# A helical minibinder against dTDP-4-dehydrorhamnose 3,5-epimerase

The target is dTDP-4-dehydrorhamnose 3,5-epimerase from the Bacteroidota/Chlorobiota group, and the binder is a 68-residue miniprotein. All structures and binding outcomes described here are computed, not measured.

Target sequence: MSIEREDVLLDGVVVLRVQRFTDERGFFSEMIRTDILESYGIPTAFVQHNHSRSVQNVVRALHGQLNPPMGKLIYVVRGSIKLVEVDIRQGSPTFGEHISIDVSDNNGRLVWVPAGFANGFRATSDVVDVVYACTALWNPQTEFCVNSCDADLGIDWGTADIIRSARDAAAPTLAELTSASVLLR

Starting binder: SEPKRIYKERKQEHDNYEAEYVKAKHALSGNDPEQLKELDEKLAKADEAMRLLAKAAEAYVEEEKRKQ

Computed backbone of the complex, before any changes:
Amino acid sequence: MSIEREDVLLDGVVVLRVQRFTDERGFFSEMIRTDILESYGIPTAFVQHNHSRSVQNVVRALHGQLNPPMGKLIYVVRGSIKLVEVDIRQGSPTFGEHISIDVSDNNGRLVWVPAGFANGFRATSDVVDVVYACTALWNPQTEFCVNSCDADLGIDWGTADIIRSARDAAAPTLAELTSASVLLR
Amino acid sequence: SEPKRIYKERKQEHDNYEAEYVKAKHALSGNDPEQLKELDEKLAKADEAMRLLAKAAEAYVEEEKRKQ
């Protein structure tokens, strides 16, 4: 298959590998095929597509949206990232656990992140272009942020020399969000 | 090198303004208009410091590429 499932992490995050057809001009790949994605249980009604460009060591993390629930299909068209997913699903046996995944323009990875995860990344190349397709429209009133340096999560970003927005740096810990509300808004 | 020196200066400024914003955010008590105004001013300074750091990071990367 042109898109193969490589792994399932935290009982929900799906790592896919996209085949490249290479010749002297470069390569061609089928990045998104709805028939293949649906065969892996991934919804394909994407209503918002985002593109970000970041310089090395920028961290954009950790964000999610539960209302409406937002799943994300994430890939890198140029450069590389360390992608991090934190399970924030209430009642999950892996609640508060995280995983990291190297995603690049060289490894052909495409990552499905269902709603219920706090998502972020560090740019590990000089410049990175990240594209992701969302199953829901962004709602600024319900989007949440978890502190990327939350001591209880213990995420190893791979360097102390990170660049964050002030809003991300001031984000609450997961414990603080859990204490403040039964539902993350 | 000059780009490296500027990058380090911008990194320190970014970290300082970030720390000031985080401290002010944690000290916020209710909806005090003076605290909210100070918080907005610190946010603007922190965002500007981040923009300058990103620009300096790009310049530093480009200089390193020219050195092979």

The binder presents two helices. On the first, Lys11 rests on the target's Asp161, His14 hydrogen-bonds to the backbone of target Arg164, and Glu18 forms a salt bridge with that arginine. Binder Glu18, Tyr21, Val22 and Lys25 cover a helical patch made of target Ala166, Ala169 and Ala170.

On the second helix, Leu43 meets target Arg167, Met50 lies along the target loop from Ile163 to Ser165, and Leu53 touches target Ile163. Further along, binder Glu58 and Val61 reach target Val55 and Asp126, respectively.

Each variant is made from, and compared with, the best design so far, called the template. Substitutions always refer to the binder.

## 1. Glu18 to Trp, Glu58 to Trp, Val61 to Tyr

Binding-wise, this variant is predicted to be severely impaired. Large aromatics replace the salt bridge to target Arg164 and the contacts with target Val55 and Asp126. Crowding is plausible, but no reliable pose emerges to show it.

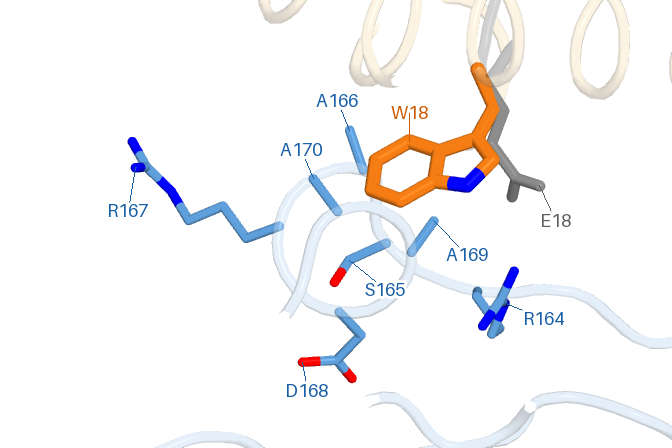
Glu18 to Trp overlaid on the template's pose near target Arg164 and Ala169, with the old side chain gray, the new one orange and the target blue. Here and below, any dashes link polar atoms that lie close in one sampled model; the text follows the consensus of the predictions, so the two can differ.

## 2. Asp47 to Glu, Leu53 to Arg

With these substitutions in place, the target is predicted to be engaged far worse than by the template, in no well-defined orientation. Asp47 only grazes target Ala166, whereas Leu53 packs against target Ile163. Putting a charge beside that hydrophobic side chain seems the likelier cost.

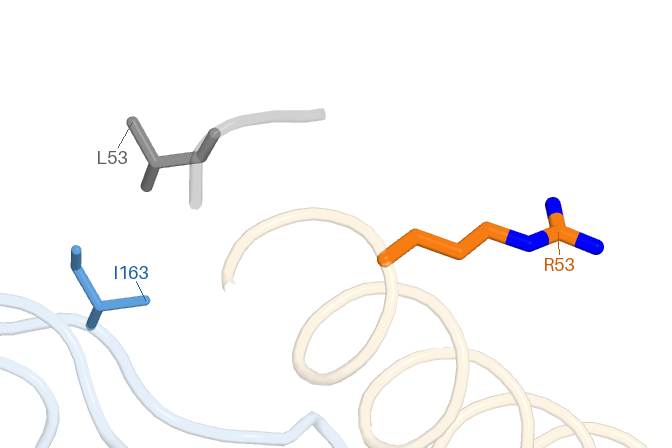
Leu53 to Arg overlaid on the template's pose beside target Ile163.

## 3. Glu18 to Phe, Val22 to Ser, Leu43 to Ser

For this variant, we'd expect binding to be much weaker than the template's. Phenylalanine cannot pair with target Arg164, and the serines offer less nonpolar surface to target Ala169, Ala170 and Arg167. The placement becomes uncertain, and these losses cannot be separated.

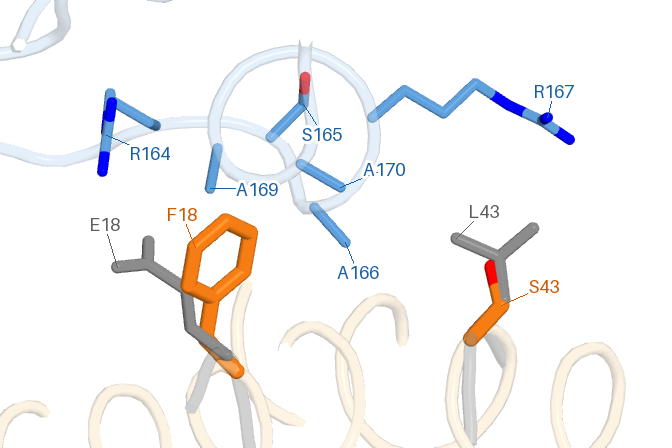
Glu18 to Phe and Leu43 to Ser overlaid on the template's pose near target Arg164, Arg167 and Ala169.

## 4. Tyr7 to Lys, Glu18 to Ala, Lys25 to Arg

This combination is predicted to be highly unfavorable for binding. In the template, Tyr7 brushes target Asp161 and Lys25 rests on target Ala170. Lys7 might in principle attract the aspartate, but Ala18 gives up the salt bridge to target Arg164, and no dependable complex results.

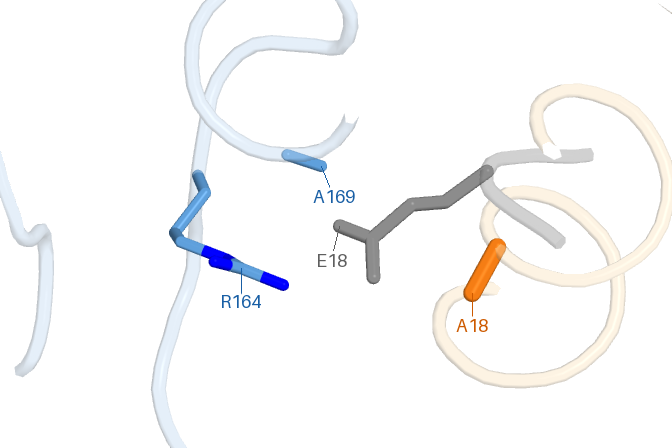
Glu18 to Ala overlaid on the template's pose near target Arg164 and Ala169.

## 5. Lys11 to Asn, Tyr21 to Glu

Predicted binding is sharply impaired, with no settled pose. Asn11 removes a positive charge near target Asp161. Glu21 puts a carboxylate where a ring covered target Ala166 and Ala170, whose methyl groups cannot compensate for its lost hydration.

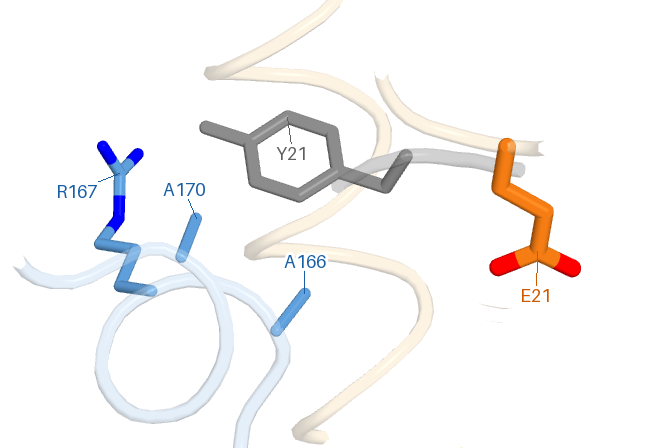
Tyr21 to Glu overlaid on the template's pose near target Ala166 and Ala170.

## 6. Lys11 to Ser, Tyr21 to His

With this pair in place, modelled engagement is much poorer than the template's, and the orientation is again unresolved. Histidine keeps a ring for the target's alanines, though a smaller, more polar one, and serine may be too short to reach target Asp161. Since both positions change again, either could be responsible.

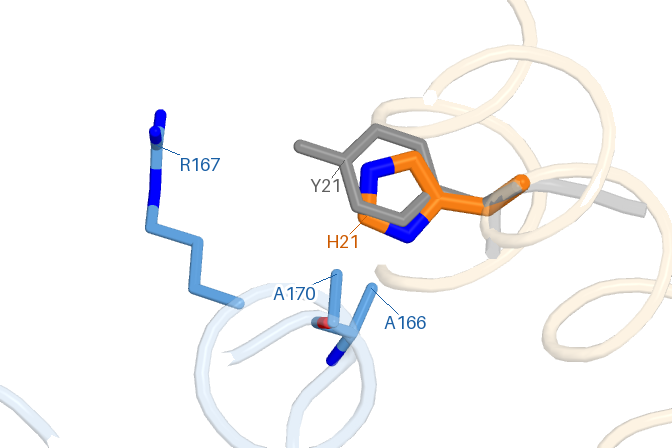
Tyr21 to His overlaid on the template's pose near target Ala166 and Ala170.

## 7. Glu18 to Phe, Val61 to Ala

Here we'd expect far weaker binding than the template's. The salt bridge to target Arg164 is removed, and the side chain facing target Asp126 shrinks. No credible pose is found, so nothing suggests that a ring at 18 gains useful packing on target Ala169.

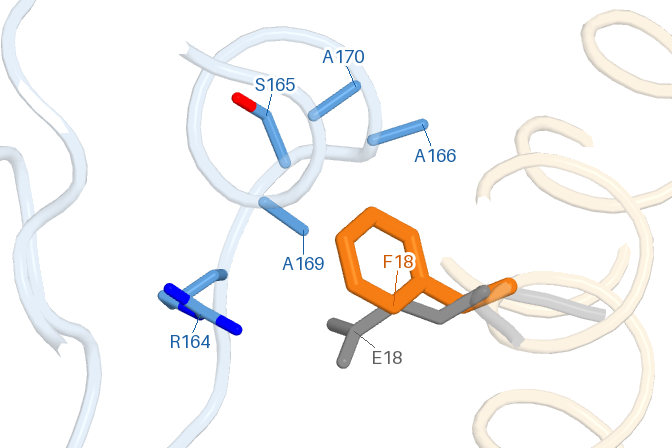
Glu18 to Phe overlaid on the template's pose near target Arg164 and Ala169.

## 8. His14 to Phe, Asp47 to Ser

These substitutions are computed to be strongly unfavorable for binding, leaving the placement uncertain. Phenylalanine has no polar atom to continue His14's hydrogen bond to the backbone of target Arg164. That probably matters more than changing Asp47, which hardly reaches target Ala166.

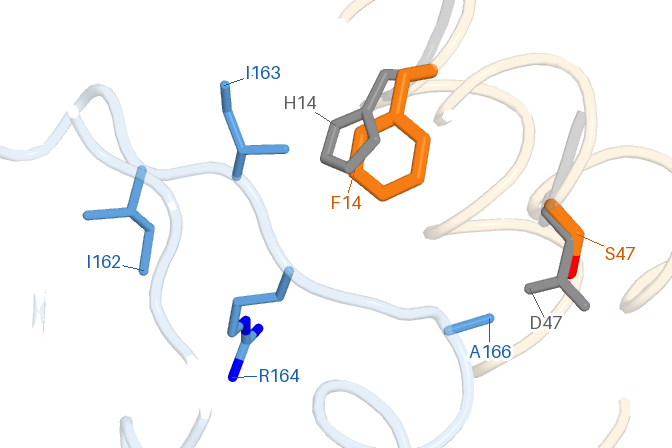
His14 to Phe and Asp47 to Ser overlaid on the template's pose near target Arg164 and Ala166.

## 9. His14 to Trp, Glu18 to Trp

Binding is predicted to be greatly impaired, and no trustworthy pose remains. Both replaced residues make polar contacts with target Arg164. Tryptophan can donate a hydrogen bond, but indoles on neighboring helical turns may be too bulky to fit against this loop.

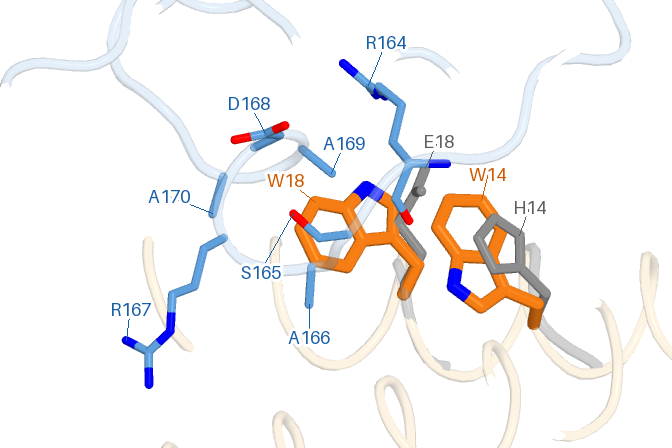
His14 to Trp and Glu18 to Trp overlaid on the template's pose along target Arg164 to Ala170.

## 10. His14 to Tyr, Ala54 to Leu, Lys65 to Arg

With these three in place, the target is predicted to be engaged better than by the template. Tyr14 hydrogen-bonds to the backbone of target Ala166 as well as Arg164, plausibly because its hydroxyl both donates and accepts. Arg65 turns a glancing contact with target Asp126 into a salt bridge. Leu54 lightly touches target Val55, Val58 and Ile163, where alanine grazed only Val55.

Elsewhere, binder Tyr7 now packs against and hydrogen-bonds to target Asp161, while Met50 withdraws from target Arg164 and Ser165. Glu18 loses its salt bridge, so that pairing is dispensable in this setting. All three substitutions share the credit and enter the template.

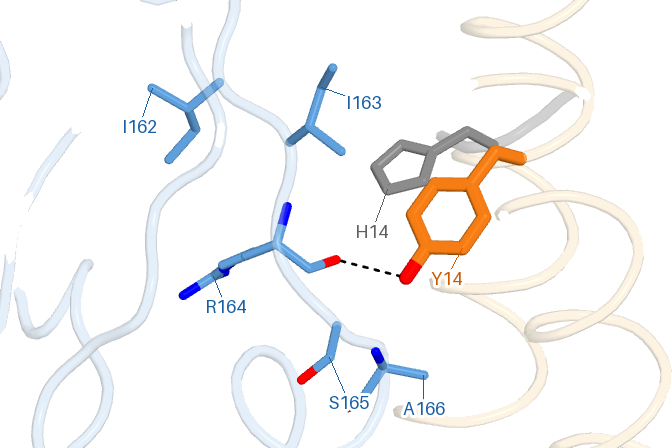
His14 to Tyr beside target Arg164, Ser165 and Ala166.

## 11. Tyr7 to Ala, Tyr21 to Gln

For this variant, expected binding falls far below the new template's, with no clear pose. Ala7 cannot hydrogen-bond to target Asp161, and Gln21 offers a polar amide to target Ala166 and Ala170. Every replacement of Tyr21 so far has accompanied a large loss, though never as the sole change.

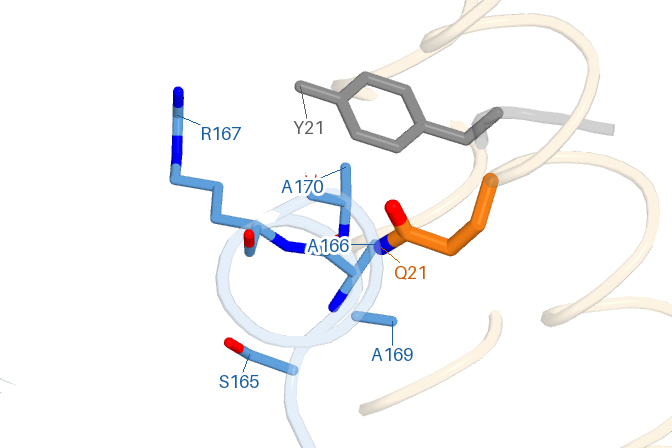
Tyr21 to Gln overlaid on the template's pose near target Ala166 and Ala170.

## 12. Tyr7 to Leu, Leu53 to Glu

This pair is predicted to be very unfavorable for binding, and no convincing complex forms. Leu7 lacks the hydroxyl that binds target Asp161, while Glu53 brings charge to target Ile163. Both signs of charge at 53 have now fared badly, consistent with a preference for hydrocarbon.

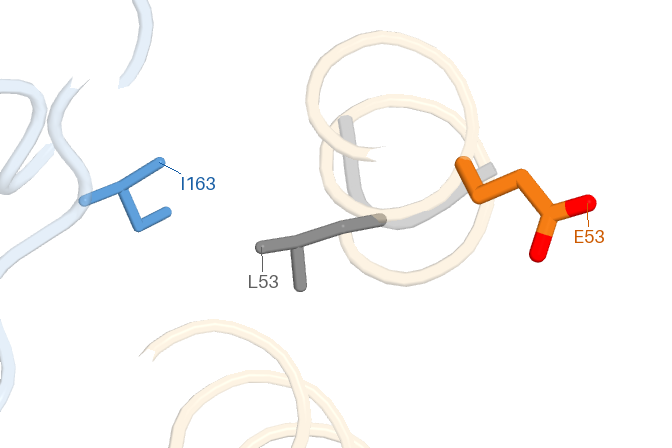
Leu53 to Glu overlaid on the template's pose beside target Ile163.

## 13. Lys25 to Arg, Leu53 to Gln

Modelled binding is heavily impaired, with the binder's position left undefined. Arg25 keeps a long, positive side chain for target Ala170, while Gln53 makes the partner of target Ile163 polar. Even uncharged polarity may be costly there, although Arg25, also present in variant 4, cannot be cleared.

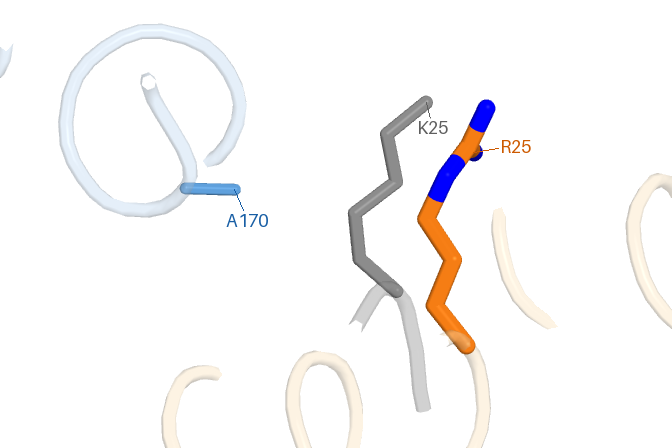
Lys25 to Arg overlaid on the template's pose beside target Ala170.

## 14. Lys25 to Tyr, Met50 to Leu

With these substitutions, predicted engagement is better than the template's. Tyr25 keeps the contact with target Ala170, and its flat ring may cover the methyl group better than lysine does. Position 50 shifts its contact from target Ile163 to Ser165.

Other binder residues also gain: His26 hydrogen-bonds to the backbone of target Ala170, Leu54 settles on target Ile163, and Ala57 meets target Val55. The benefit may therefore lie in the overall seating. Both substitutions are kept.

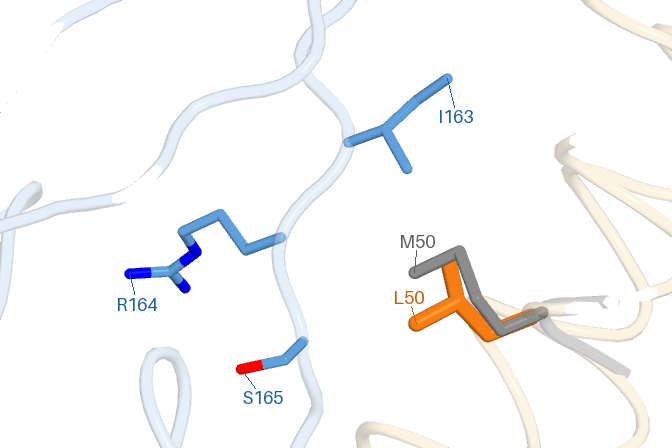
Met50 to Leu beside target Ile163, Arg164 and Ser165.

## 15. Glu18 to Ala, Val61 to Ser

We'd expect this variant to bind more weakly than the template. Ala18 loses steady contact with the target, whereas Glu18 packs on target Ala169 even without its salt bridge. Ser61 only skims target Gln56 and Asp126, and binder Ala57 slips off target Val55. Reduced packing is a reasonable explanation, and neither substitution is kept.

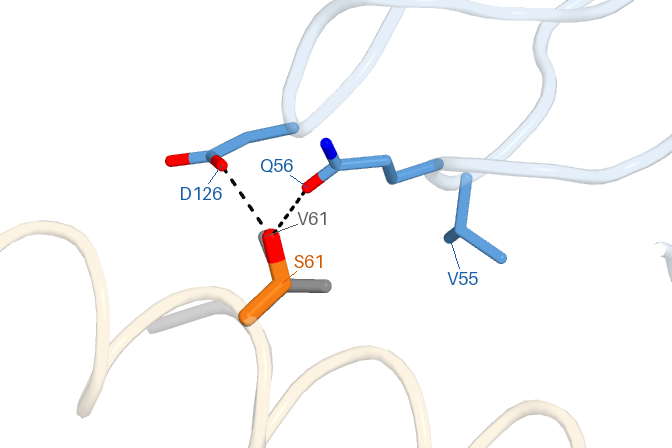
Val61 to Ser near target Val55, Gln56 and Asp126.

## 16. Tyr14 to Ala, Leu43 to Gly, Glu58 to Asn

This set is predicted to be deeply unfavorable for binding, yielding no reliable pose. Ala14 cannot make the hydrogen bonds to the backbone of target Arg164 and Ala166. Gly43 removes the side chain facing target Arg167 and may loosen the helix, while Asn58 has less reach toward target Val55.

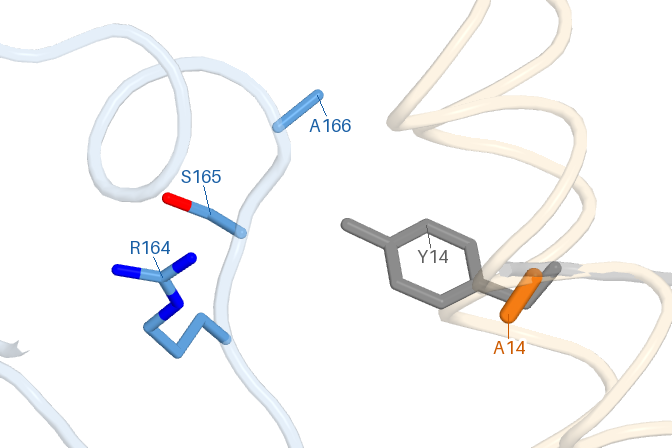
Tyr14 to Ala overlaid on the template's pose near target Arg164, Ser165 and Ala166.

## 17. Ala57 to Arg, Val61 to Ser

Binding-wise, this variant is predicted to be improved. Where Ala57 touched only target Val55, arginine lies against target Val55, Gln56 and Ile163 and forms a salt bridge with target Asp161. Its hydrocarbon stem and charged tip suit this mixed surface. Binder Leu54 also gains packing on target Val55.

Ser61 now hydrogen-bonds to target Gln56, which it does not do in variant 15, so its value appears to depend on context. Both substitutions are carried forward.

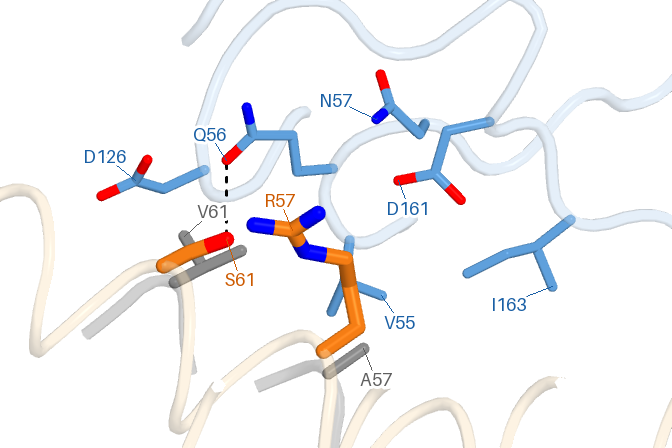
Ala57 to Arg and Val61 to Ser near target Val55, Gln56, Asp126, Asp161 and Ile163.

## 18. Tyr17 to Leu, Arg51 to Glu, Glu58 to Gln

With these in place, the target is predicted to be engaged better than by the template. Positions 17 and 51 make no lasting target contact before or after, and Gln58 rests on target Val55 as glutamate did. Binder Lys11 gains packing on target Ile163, while Leu50 leaves target Ser165. A neutral amide may suit the valine better, but the contacts do not clearly explain the gain. All three are kept.

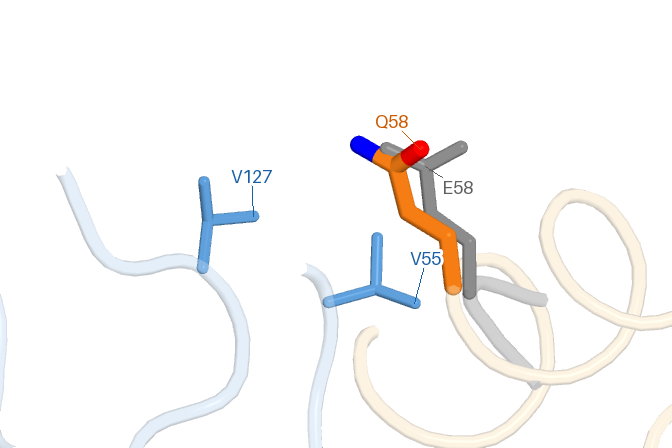
Glu58 to Gln near target Val55 and Val127.

## The resulting design

Variant 18 is the best design, accumulating the substitutions of variants 10, 14, 17 and 18. It has a confidently modelled interface and is predicted to bind far better than the starting design.

Final binder: SEPKRIYKERKQEYDNLEAEYVKAYHALSGNDPEQLKELDEKLAKADEALELLLKARQAYSEEERRKQ

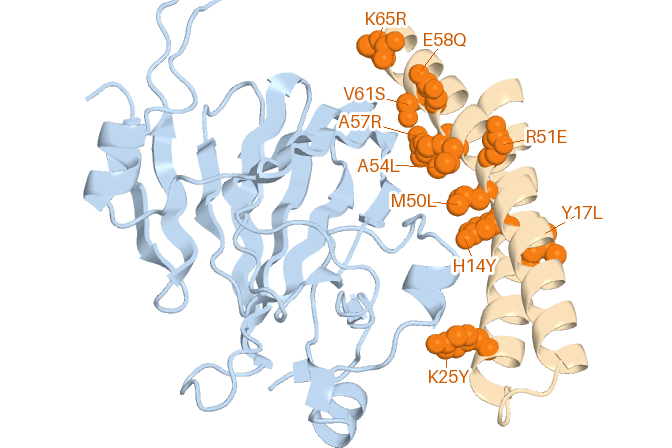
The final complex, with the target pale blue, the binder pale orange and side chains that differ from the start as orange spheres.

## What the target asks of a binder

Since no substitution is tested alone, these preferences are inferences. Along the target's loop, the predictions favor side chains that hydrogen-bond: binder Tyr14 to the backbone of Arg164 and Ala166, Lys11 to the backbone of Ile162, and Tyr7 to Asp161.

They favor nonpolar cover for the target's alanine patch, supplied by binder Tyr21, Val22, Tyr25 and the stem of Glu18, with His26 bonding to the backbone at its edge. Binder Leu53 and Leu54 similarly cover target Ile163, Leu54 and Gln58 meet target Val55, and Leu43 lies against target Arg167. Target Asp161 and Asp126 are matched by binder Arg57 and Arg65, respectively, with binder Ser61 bonding to target Gln56.

The predictions argue against charged or polar residues at binder positions 21 and 53, bulky aromatics or alanine at 18, and giving up the hydrogen-bonding tyrosines at 7 and 14.